# A nanobody interface with cytochrome b562

The starting design is a 124-residue nanobody (VHH) that lies against a largely helical face of its target, cytochrome b562 from Acinetobacter.

Target sequence: MKKLIISLLISGAAILTQNTMAADLDTDMWALAKNYKAFHKSENTSDALKSLDAMKFAANDAKQSVPNKLKSLAKDDVQVVGYQAGLDALIAEIDKTATLVQANQLDQAKNEAKNLLTIRDENHKKFK

Starting design: QVQLQESGGGLVQAGESLRLSCAASGGTSSIYNMGWFRQAPGKEREFVASIKWKTGKTYAMDFVKGRFTISRDNSKNTLYLQMNSLKPEDTAVYYCAALLDRSRTTTSEEDLYWGQGTQVTVSS

Computed backbone of the complex, before any changes:
Amino acid sequence: MKKLIISLLISGAAILTQNTMAADLDTDMWALAKNYKAFHKSENTSDALKSLDAMKFAANDAKQSVPNKLKSLAKDDVQVVGYQAGLDALIAEIDKTATLVQANQLDQAKNEAKNLLTIRDENHKKFK
Amino acid sequence: QVQLQESGGGLVQAGESLRLSCAASGGTSSIYNMGWFRQAPGKEREFVASIKWKTGKTYAMDFVKGRFTISRDNSKNTLYLQMNSLKPEDTAVYYCAALLDRSRTTTSEEDLYWGQGTQVTVSS
Repeated sequence: MKKLIISLLISGAAILTQNTMAADLDTDMWALAKNYKAFHKSENTSDALKSLDAMKFAANDAKQSVPNKLKSLAKDDVQVVGYQAGLDALIAEIDKTATLVQANQLDQAKNEAKNLLTIRDENHKKFK
Repeated sequence: QVQLQESGGGLVQAGESLRLSCAASGGTSSIYNMGWFRQAPGKEREFVASIKWKTGKTYAMDFVKGRFTISRDNSKNTLYLQMNSLKPEDTAVYYCAALLDRSRTTTSEEDLYWGQGTQVTVSS
């Protein structure tokens, strides 16, 4: 009896997909940080709103995912709900800051936006 | 540079549907997220919906949930927004946006790119 069994096993192909998901959330967090710095440096309402828009896009996008340490948890788990609430707080603060910019109160908006760093850092510390 | 071109806007009656398209070209391999914003006259630009480009996971604001559906066709680098049960309050310029993954570079280039917008007008 002659039987040639050649088994070519596919190895290691899923790593790229997992890195992409982690990179996507990290990309949202990096976009938030970069555009906060750009907002802080802005000298007119147009540039300020552009930076706040990018931050709002990234924060909303982050709501469709969770940090890696929460991925095994149910959607109604208190930690997952807390993560979503932290993003909601961040979005609300971005909108509050944007309202001040629209009212042509750029200096006041920059003072208000210090709360963005606090909210982001608290959320990142909780869920990193 | 990523370039975004919207199409499919127009004038419709309340309750009707439209489908918006946004064709992406240029350095599209760096796109990690695409979405739709809208801006009514005298108002700030507001987020409507987004889709993660590689995974297809979506998020939409509550005010359009159940009426608008975001989707994409990666083979055509095209983003869609299906808008059903349109209301006069949906009247706005709709903008396509792309958010690029620049997390692994030191460049100061823009992360967020916009299309030119397409007008949607909903009359009673």

All structures and outcomes described here are computed predictions, and none is an experimental measurement. Numbering is sequential along each chain and follows no antibody scheme.

The target's Phe57 is surrounded by binder residues from the framework (Phe37, Phe47), CDR1 (Asn33), CDR2 (Ser50) and CDR3 (Ala97, Leu99, Leu112). Polar contacts flank this cluster. The binder's Tyr32, Asn33 and Tyr59 form hydrogen bonds with target Asp28, Asp61 and Lys63, respectively. Salt bridges join binder Lys52 to target Asp28 and Asp61, and binder Glu110 and Asp111 to target Lys50 and Lys34. All changes below are made in the binder.

## 1. p.Leu112Asp

With p.Leu112Asp in CDR3, predicted affinity is far lower than for the starting design. The leucine rests against target Asp53, Ala54 and Phe57, whereas the variant has no reliable placement. Aspartate probably suits this site poorly because it removes nonpolar surface and brings a negative charge beside Asp53.

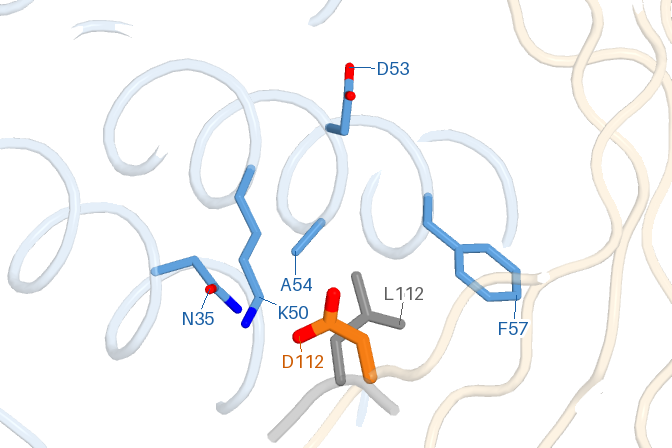
The p.Leu112Asp change, with the old side chain in gray, the new one in orange, and target residues including Asp53, Ala54 and Phe57 in blue. Dashes in these pictures mark polar contacts in a single prediction; the text goes by what most predictions agree on, which may be fewer bonds.

## 2. p.Arg102Gly and p.Asp111Asn

Combining p.Arg102Gly and p.Asp111Asn in CDR3 gives much lower predicted affinity than the start. Binder Arg102 originally lies against target Trp30, and Asp111 pairs with target Lys34. Glycine removes a packing side chain and asparagine removes the charge needed for a salt bridge. Either loss could explain why no dependable complex emerges.

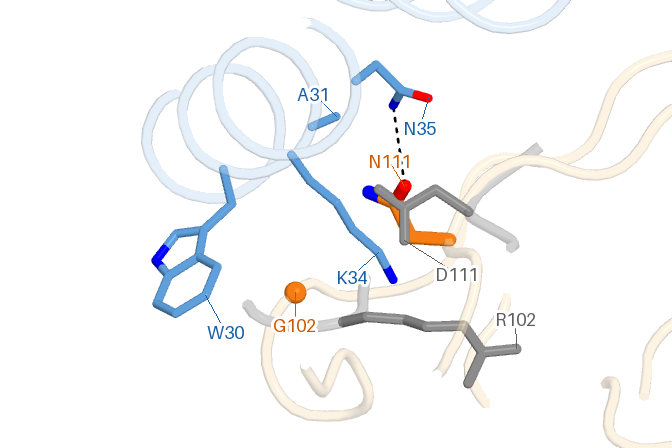
The p.Arg102Gly and p.Asp111Asn changes, with target Trp30, Ala31, Lys34 and Asn35.

## 3. p.Gly35Gln

The CDR1 change p.Gly35Gln leaves predicted affinity far below that of the start. Glycine only grazes target Phe57, and the glutamine variant cannot be positioned with confidence. A plausible reading is that the absence of a side chain leaves room for the target's ring.

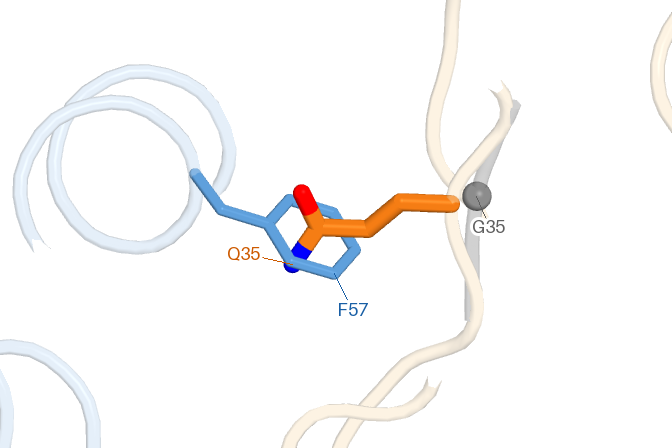
The p.Gly35Gln variant laid onto the earlier pose, beside target Phe57.

## 4. p.Tyr32Phe and p.Asn33Ala

Together, p.Tyr32Phe and p.Asn33Ala in CDR1 give higher predicted affinity, and both are carried forward in the best design so far. Phe32 loses the hydrogen bond to target Asp28 but still lies against Thr27 and Asp28, and now reaches Asp24. Ala33 keeps contact with target Phe57 while giving up Asp61. Elsewhere, binder Lys52 gains a hydrogen bond to the backbone of Asp61, and binder Phe47 leaves Phe57. Trimming polar groups may let the surfaces settle together, although this trial alone cannot apportion the credit.

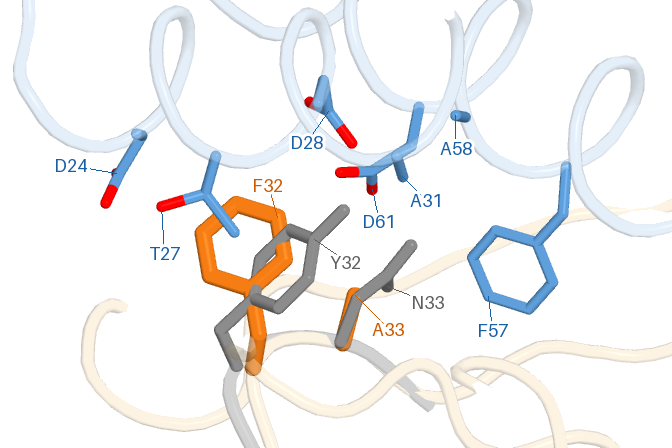
The p.Tyr32Phe and p.Asn33Ala changes, with target residues including Asp24, Asp28, Phe57 and Asp61.

## 5. p.Phe32Val and p.Ala33Tyr

When p.Phe32Val accompanies p.Ala33Tyr, predicted affinity is far lower than for the best design so far. The binder shifts: Val32 has no stable partner, and Tyr33 meets target Trp30 in place of Phe57. Binder Arg45 also loses its bonds to target Asp53 and Lys56, and Ser50 its hydrogen bond to target Gln64. Tyrosine may be too large beside Phe57, valine too short to replace the ring, or both.

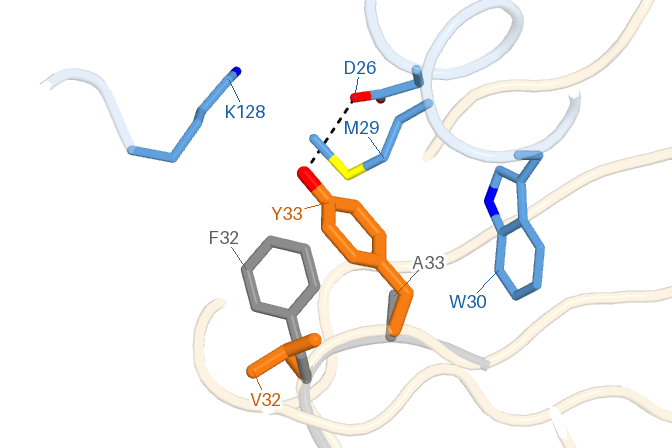
The p.Phe32Val and p.Ala33Tyr changes, with the old binder laid onto the new pose near target Asp26, Met29 and Trp30.

## 6. p.Ser103Gly

Predicted affinity is essentially unchanged by p.Ser103Gly in CDR3, and the change is not retained. The serine's contact with target Trp30 disappears, as does the hydrogen bond from binder Ser50 to target Gln64. Binder Arg104 now meets Trp30, which may compensate.

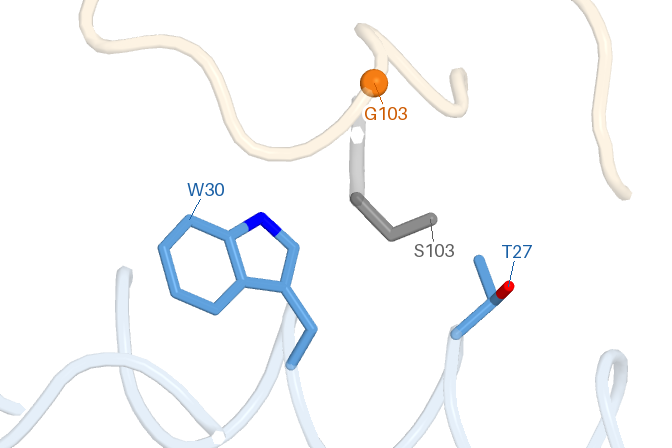
The p.Ser103Gly change, with target Thr27 and Trp30.

## 7. p.Tyr59Asp and p.Ser103Leu

Pairing p.Tyr59Asp in CDR2 with p.Ser103Leu in CDR3 lowers predicted affinity sharply. Binder Tyr59 normally spans target Asn60, Lys63 and Gln64 and forms a hydrogen bond with Lys63, while Ser103 touches target Trp30. Aspartate could attract the lysine but cannot cover the same surface as a ring. The variant's orientation is unresolved, and the bulkier leucine may also contribute.

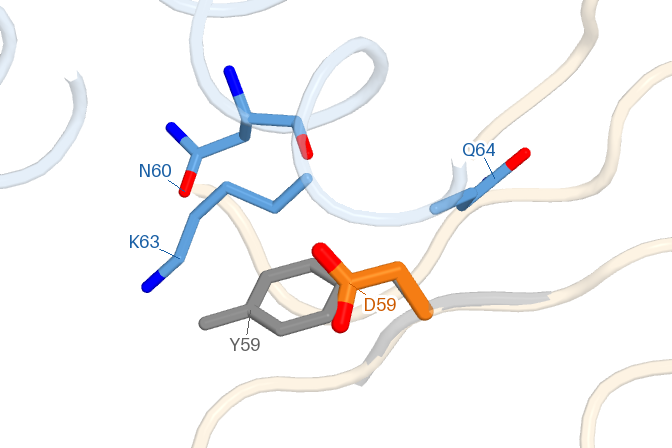
The p.Tyr59Asp change, superposed on the earlier pose with target Asn60, Lys63 and Gln64.

## 8. p.Ser50Arg

Introducing p.Ser50Arg into CDR2 gives far lower predicted affinity than the best design so far. The serine sits against target Phe57 and forms hydrogen bonds with Asp61 and Gln64. Although arginine might seem a good partner for Asp61, no convincing arrangement is found, which suggests that the space is too tight for its long side chain.

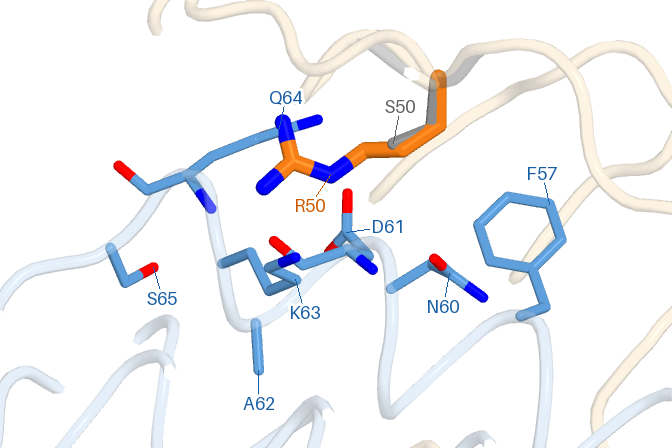
The p.Ser50Arg variant laid onto the earlier pose, with target residues including Phe57, Asp61 and Gln64.

## 9. p.Gly35Phe and p.Tyr59Asp

With p.Gly35Phe and p.Tyr59Asp, predicted affinity is much lower, and the binding geometry is uncertain. Phenylalanine may crowd target Phe57, which the glycine only brushes, while aspartate removes the ring that covers target Asn60, Lys63 and Gln64. The effects cannot be separated here.

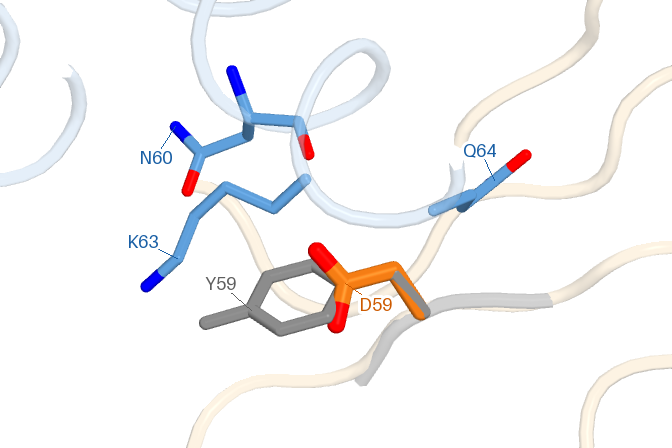
The p.Tyr59Asp change in this variant, laid onto the earlier pose beside target Asn60, Lys63 and Gln64.

## 10. p.Phe32Gln and p.Ala33Arg

The CDR1 pair p.Phe32Gln and p.Ala33Arg brings a large fall in predicted affinity. Beforehand, Phe32 lies along target Asp24, Thr27 and Asp28, and Ala33 against Phe57; afterwards, no contacts can be assigned reliably. The nearby acidic residues might favor arginine, but its bulk or the loss of the aromatic ring presumably outweighs any attraction.

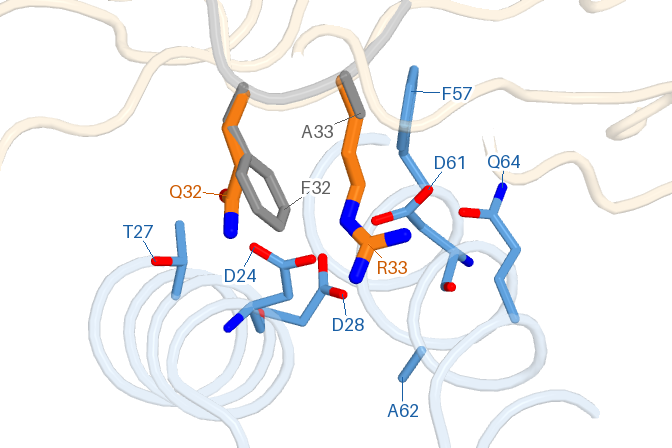
The p.Phe32Gln and p.Ala33Arg variant superposed on the earlier pose, with target residues including Asp28, Phe57 and Asp61.

## 11. p.Ala97Phe and p.Asp101Gly

Predicted affinity is far lower after p.Ala97Phe and p.Asp101Gly in CDR3. In the best design so far, Ala97 touches target Phe57 and Asp101 touches target Thr27, but the variant lacks a trustworthy pose. An extra ring could overfill the space around Phe57, and glycine could loosen the loop.

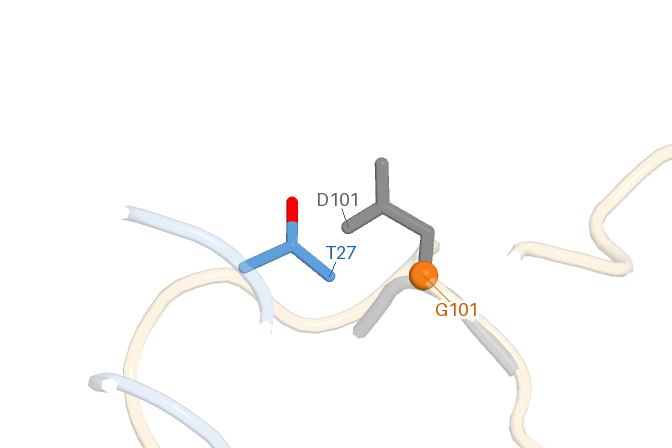
The p.Asp101Gly change, laid onto the earlier pose beside target Thr27.

## 12. p.Lys52Arg and p.Lys57Arg

The CDR2 changes p.Lys52Arg and p.Lys57Arg make predicted affinity much lower. Binder Lys52 bridges target Asp28 and Asp61, while binder Lys57 scarcely reaches target Gln64. The variant adopts a different pose, in which Arg52 forms salt bridges with target Asp24 and Asp26 and hydrogen bonds with Thr27 and the Ile10 backbone. Arg57 makes no lasting contact. Since charge is conserved, side-chain shape probably matters at one or both positions.

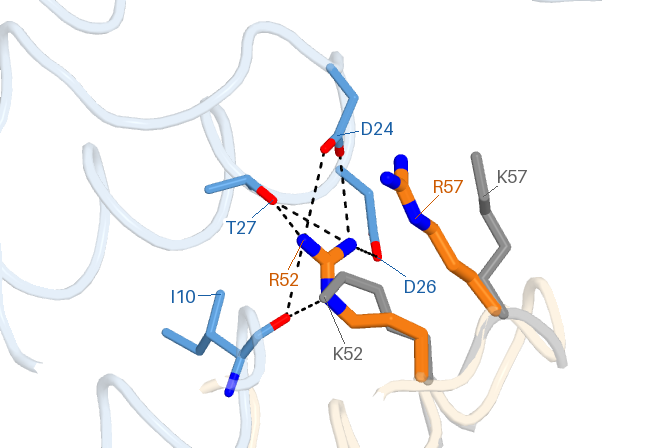
The p.Lys52Arg and p.Lys57Arg changes, with the old binder laid onto the new pose near target Ile10, Asp24, Asp26 and Thr27.

## 13. p.Leu99Phe

In CDR3, p.Leu99Phe gives lower predicted affinity than the best design so far. Phenylalanine keeps the leucine's contacts with target Phe57 and Ala58 and adds Ala31. However, binder Arg45 loses its salt bridge to target Asp53, and the backbone of binder Glu109 loses its hydrogen bond to target Lys34. The larger ring seems to gain local contact at the expense of the wider fit.

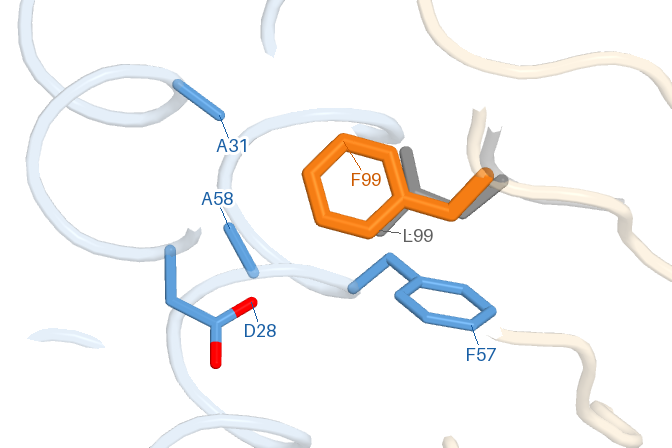
The p.Leu99Phe change, with target Asp28, Ala31, Phe57 and Ala58.

## 14. p.Phe32Tyr

With p.Phe32Tyr in CDR1, predicted affinity is higher, and the change joins Ala33 in the best design so far. The ring still lies along target Asp24, Thr27 and Asp28, but the residue now forms hydrogen bonds with Asp28 and the backbone of Asp24 and Leu25. These partners for the restored hydroxyl offer a likely explanation.

Elsewhere, binder Glu44 and Ser50 come to rest against target Thr99 and Asp61, respectively, and binder Lys52 trades a hydrogen bond to the Asp61 backbone for one to the Asp24 backbone. Binder Arg45 loses its salt bridge to target Asp53, and Leu99 its contact with target Ala58.

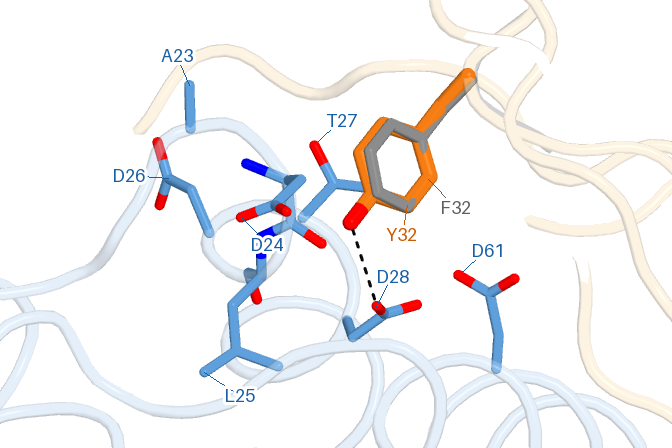
The p.Phe32Tyr change, with target residues including Asp24, Leu25, Thr27 and Asp28.

## 15. p.Tyr59Gln and p.Arg102Glu

Adding p.Tyr59Gln and p.Arg102Glu to that design lowers predicted affinity greatly and leaves no well-defined complex. Glutamine can form hydrogen bonds but lacks the flat surface that Tyr59 presents to target Asn60, Lys63 and Gln64. Binder Arg102 lies against target Thr27, between Asp26 and Asp28 in sequence, where glutamate could be repelled. Either change may be responsible.

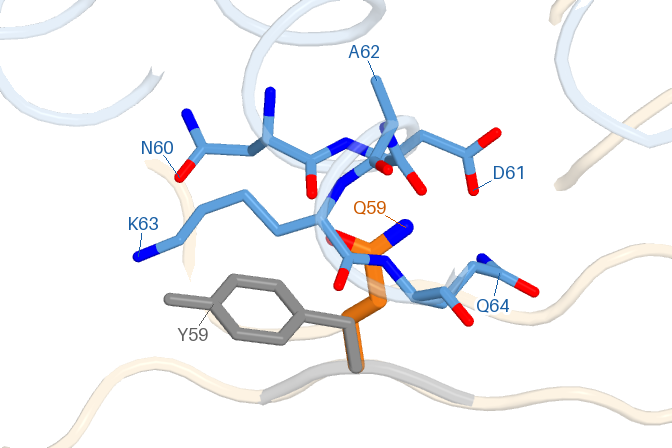
The p.Tyr59Gln change, superposed on the earlier pose with target Asn60 through Gln64.

## 16. p.Gly35Asn and p.Leu112Phe

The combination of p.Gly35Asn and p.Leu112Phe has far lower predicted affinity than the best design so far. Binder Gly35 skims target Phe57, and Leu112 sits against target Ala54 and Phe57. Both replacements add bulk near the same ring, so crowding is plausible, though the variant's placement is too uncertain to confirm it.

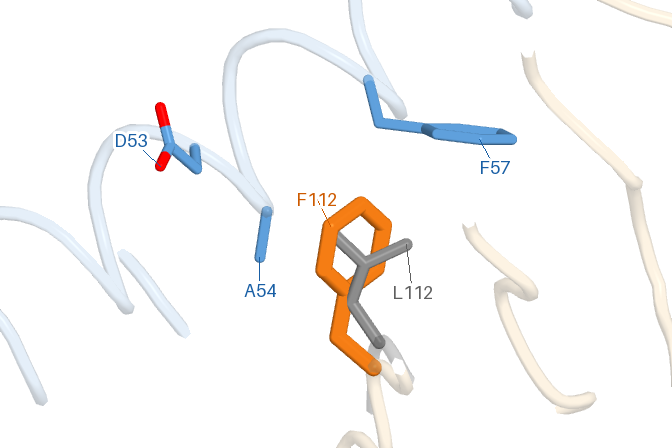
The p.Leu112Phe change, laid onto the earlier pose with target Asp53, Ala54 and Phe57.

## The resulting design and what the target favors

The overall best design comes from trial 14: QVQLQESGGGLVQAGESLRLSCAASGGTSSIYAMGWFRQAPGKEREFVASIKWKTGKTYAMDFVKGRFTISRDNSKNTLYLQMNSLKPEDTAVYYCAALLDRSRTTTSEEDLYWGQGTQVTVSS

Its interface is modelled with confidence, and its predicted affinity is far higher than that of the start. Because position 32 returns to tyrosine, p.Asn33Ala is the only net change and accounts for the gain.

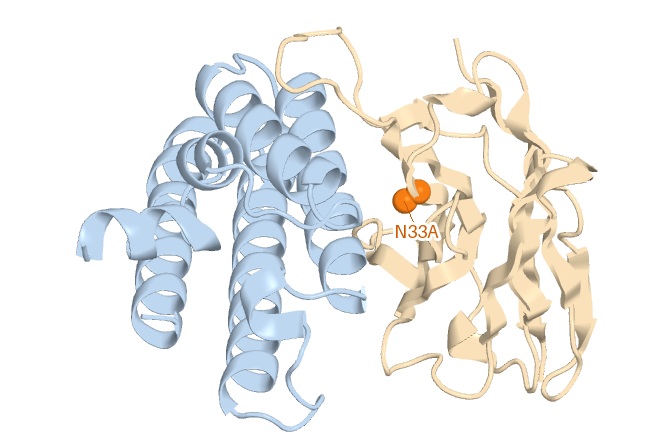
The whole final complex, with the target in pale blue, the binder in pale orange and the side chain introduced by p.Asn33Ala as orange spheres.

The predictions favor a binder that encloses target Phe57 without crowding it. Small residues suit binder positions 33 (alanine), 35 (glycine), 50 (serine) and probably 97 (alanine), while Leu99, Leu112 and the untested Phe37 supply nonpolar surface. Around this center, they favor tyrosine at binder position 32, which both covers and forms hydrogen bonds with the target's Asp24 to Asp28 stretch. The best design also keeps Lys52 between target Asp28 and Asp61, Tyr59 across target Asn60, Lys63 and Gln64, and Asp111 opposite target Lys34, although these binder positions are tested only in paired changes.

The predictions disfavor extra bulk around target Phe57 and a negative charge at binder position 112. They also caution against judging a residue by its contacts alone: at binder position 33, alanine gives higher predicted affinity than an asparagine that forms a hydrogen bond with the target.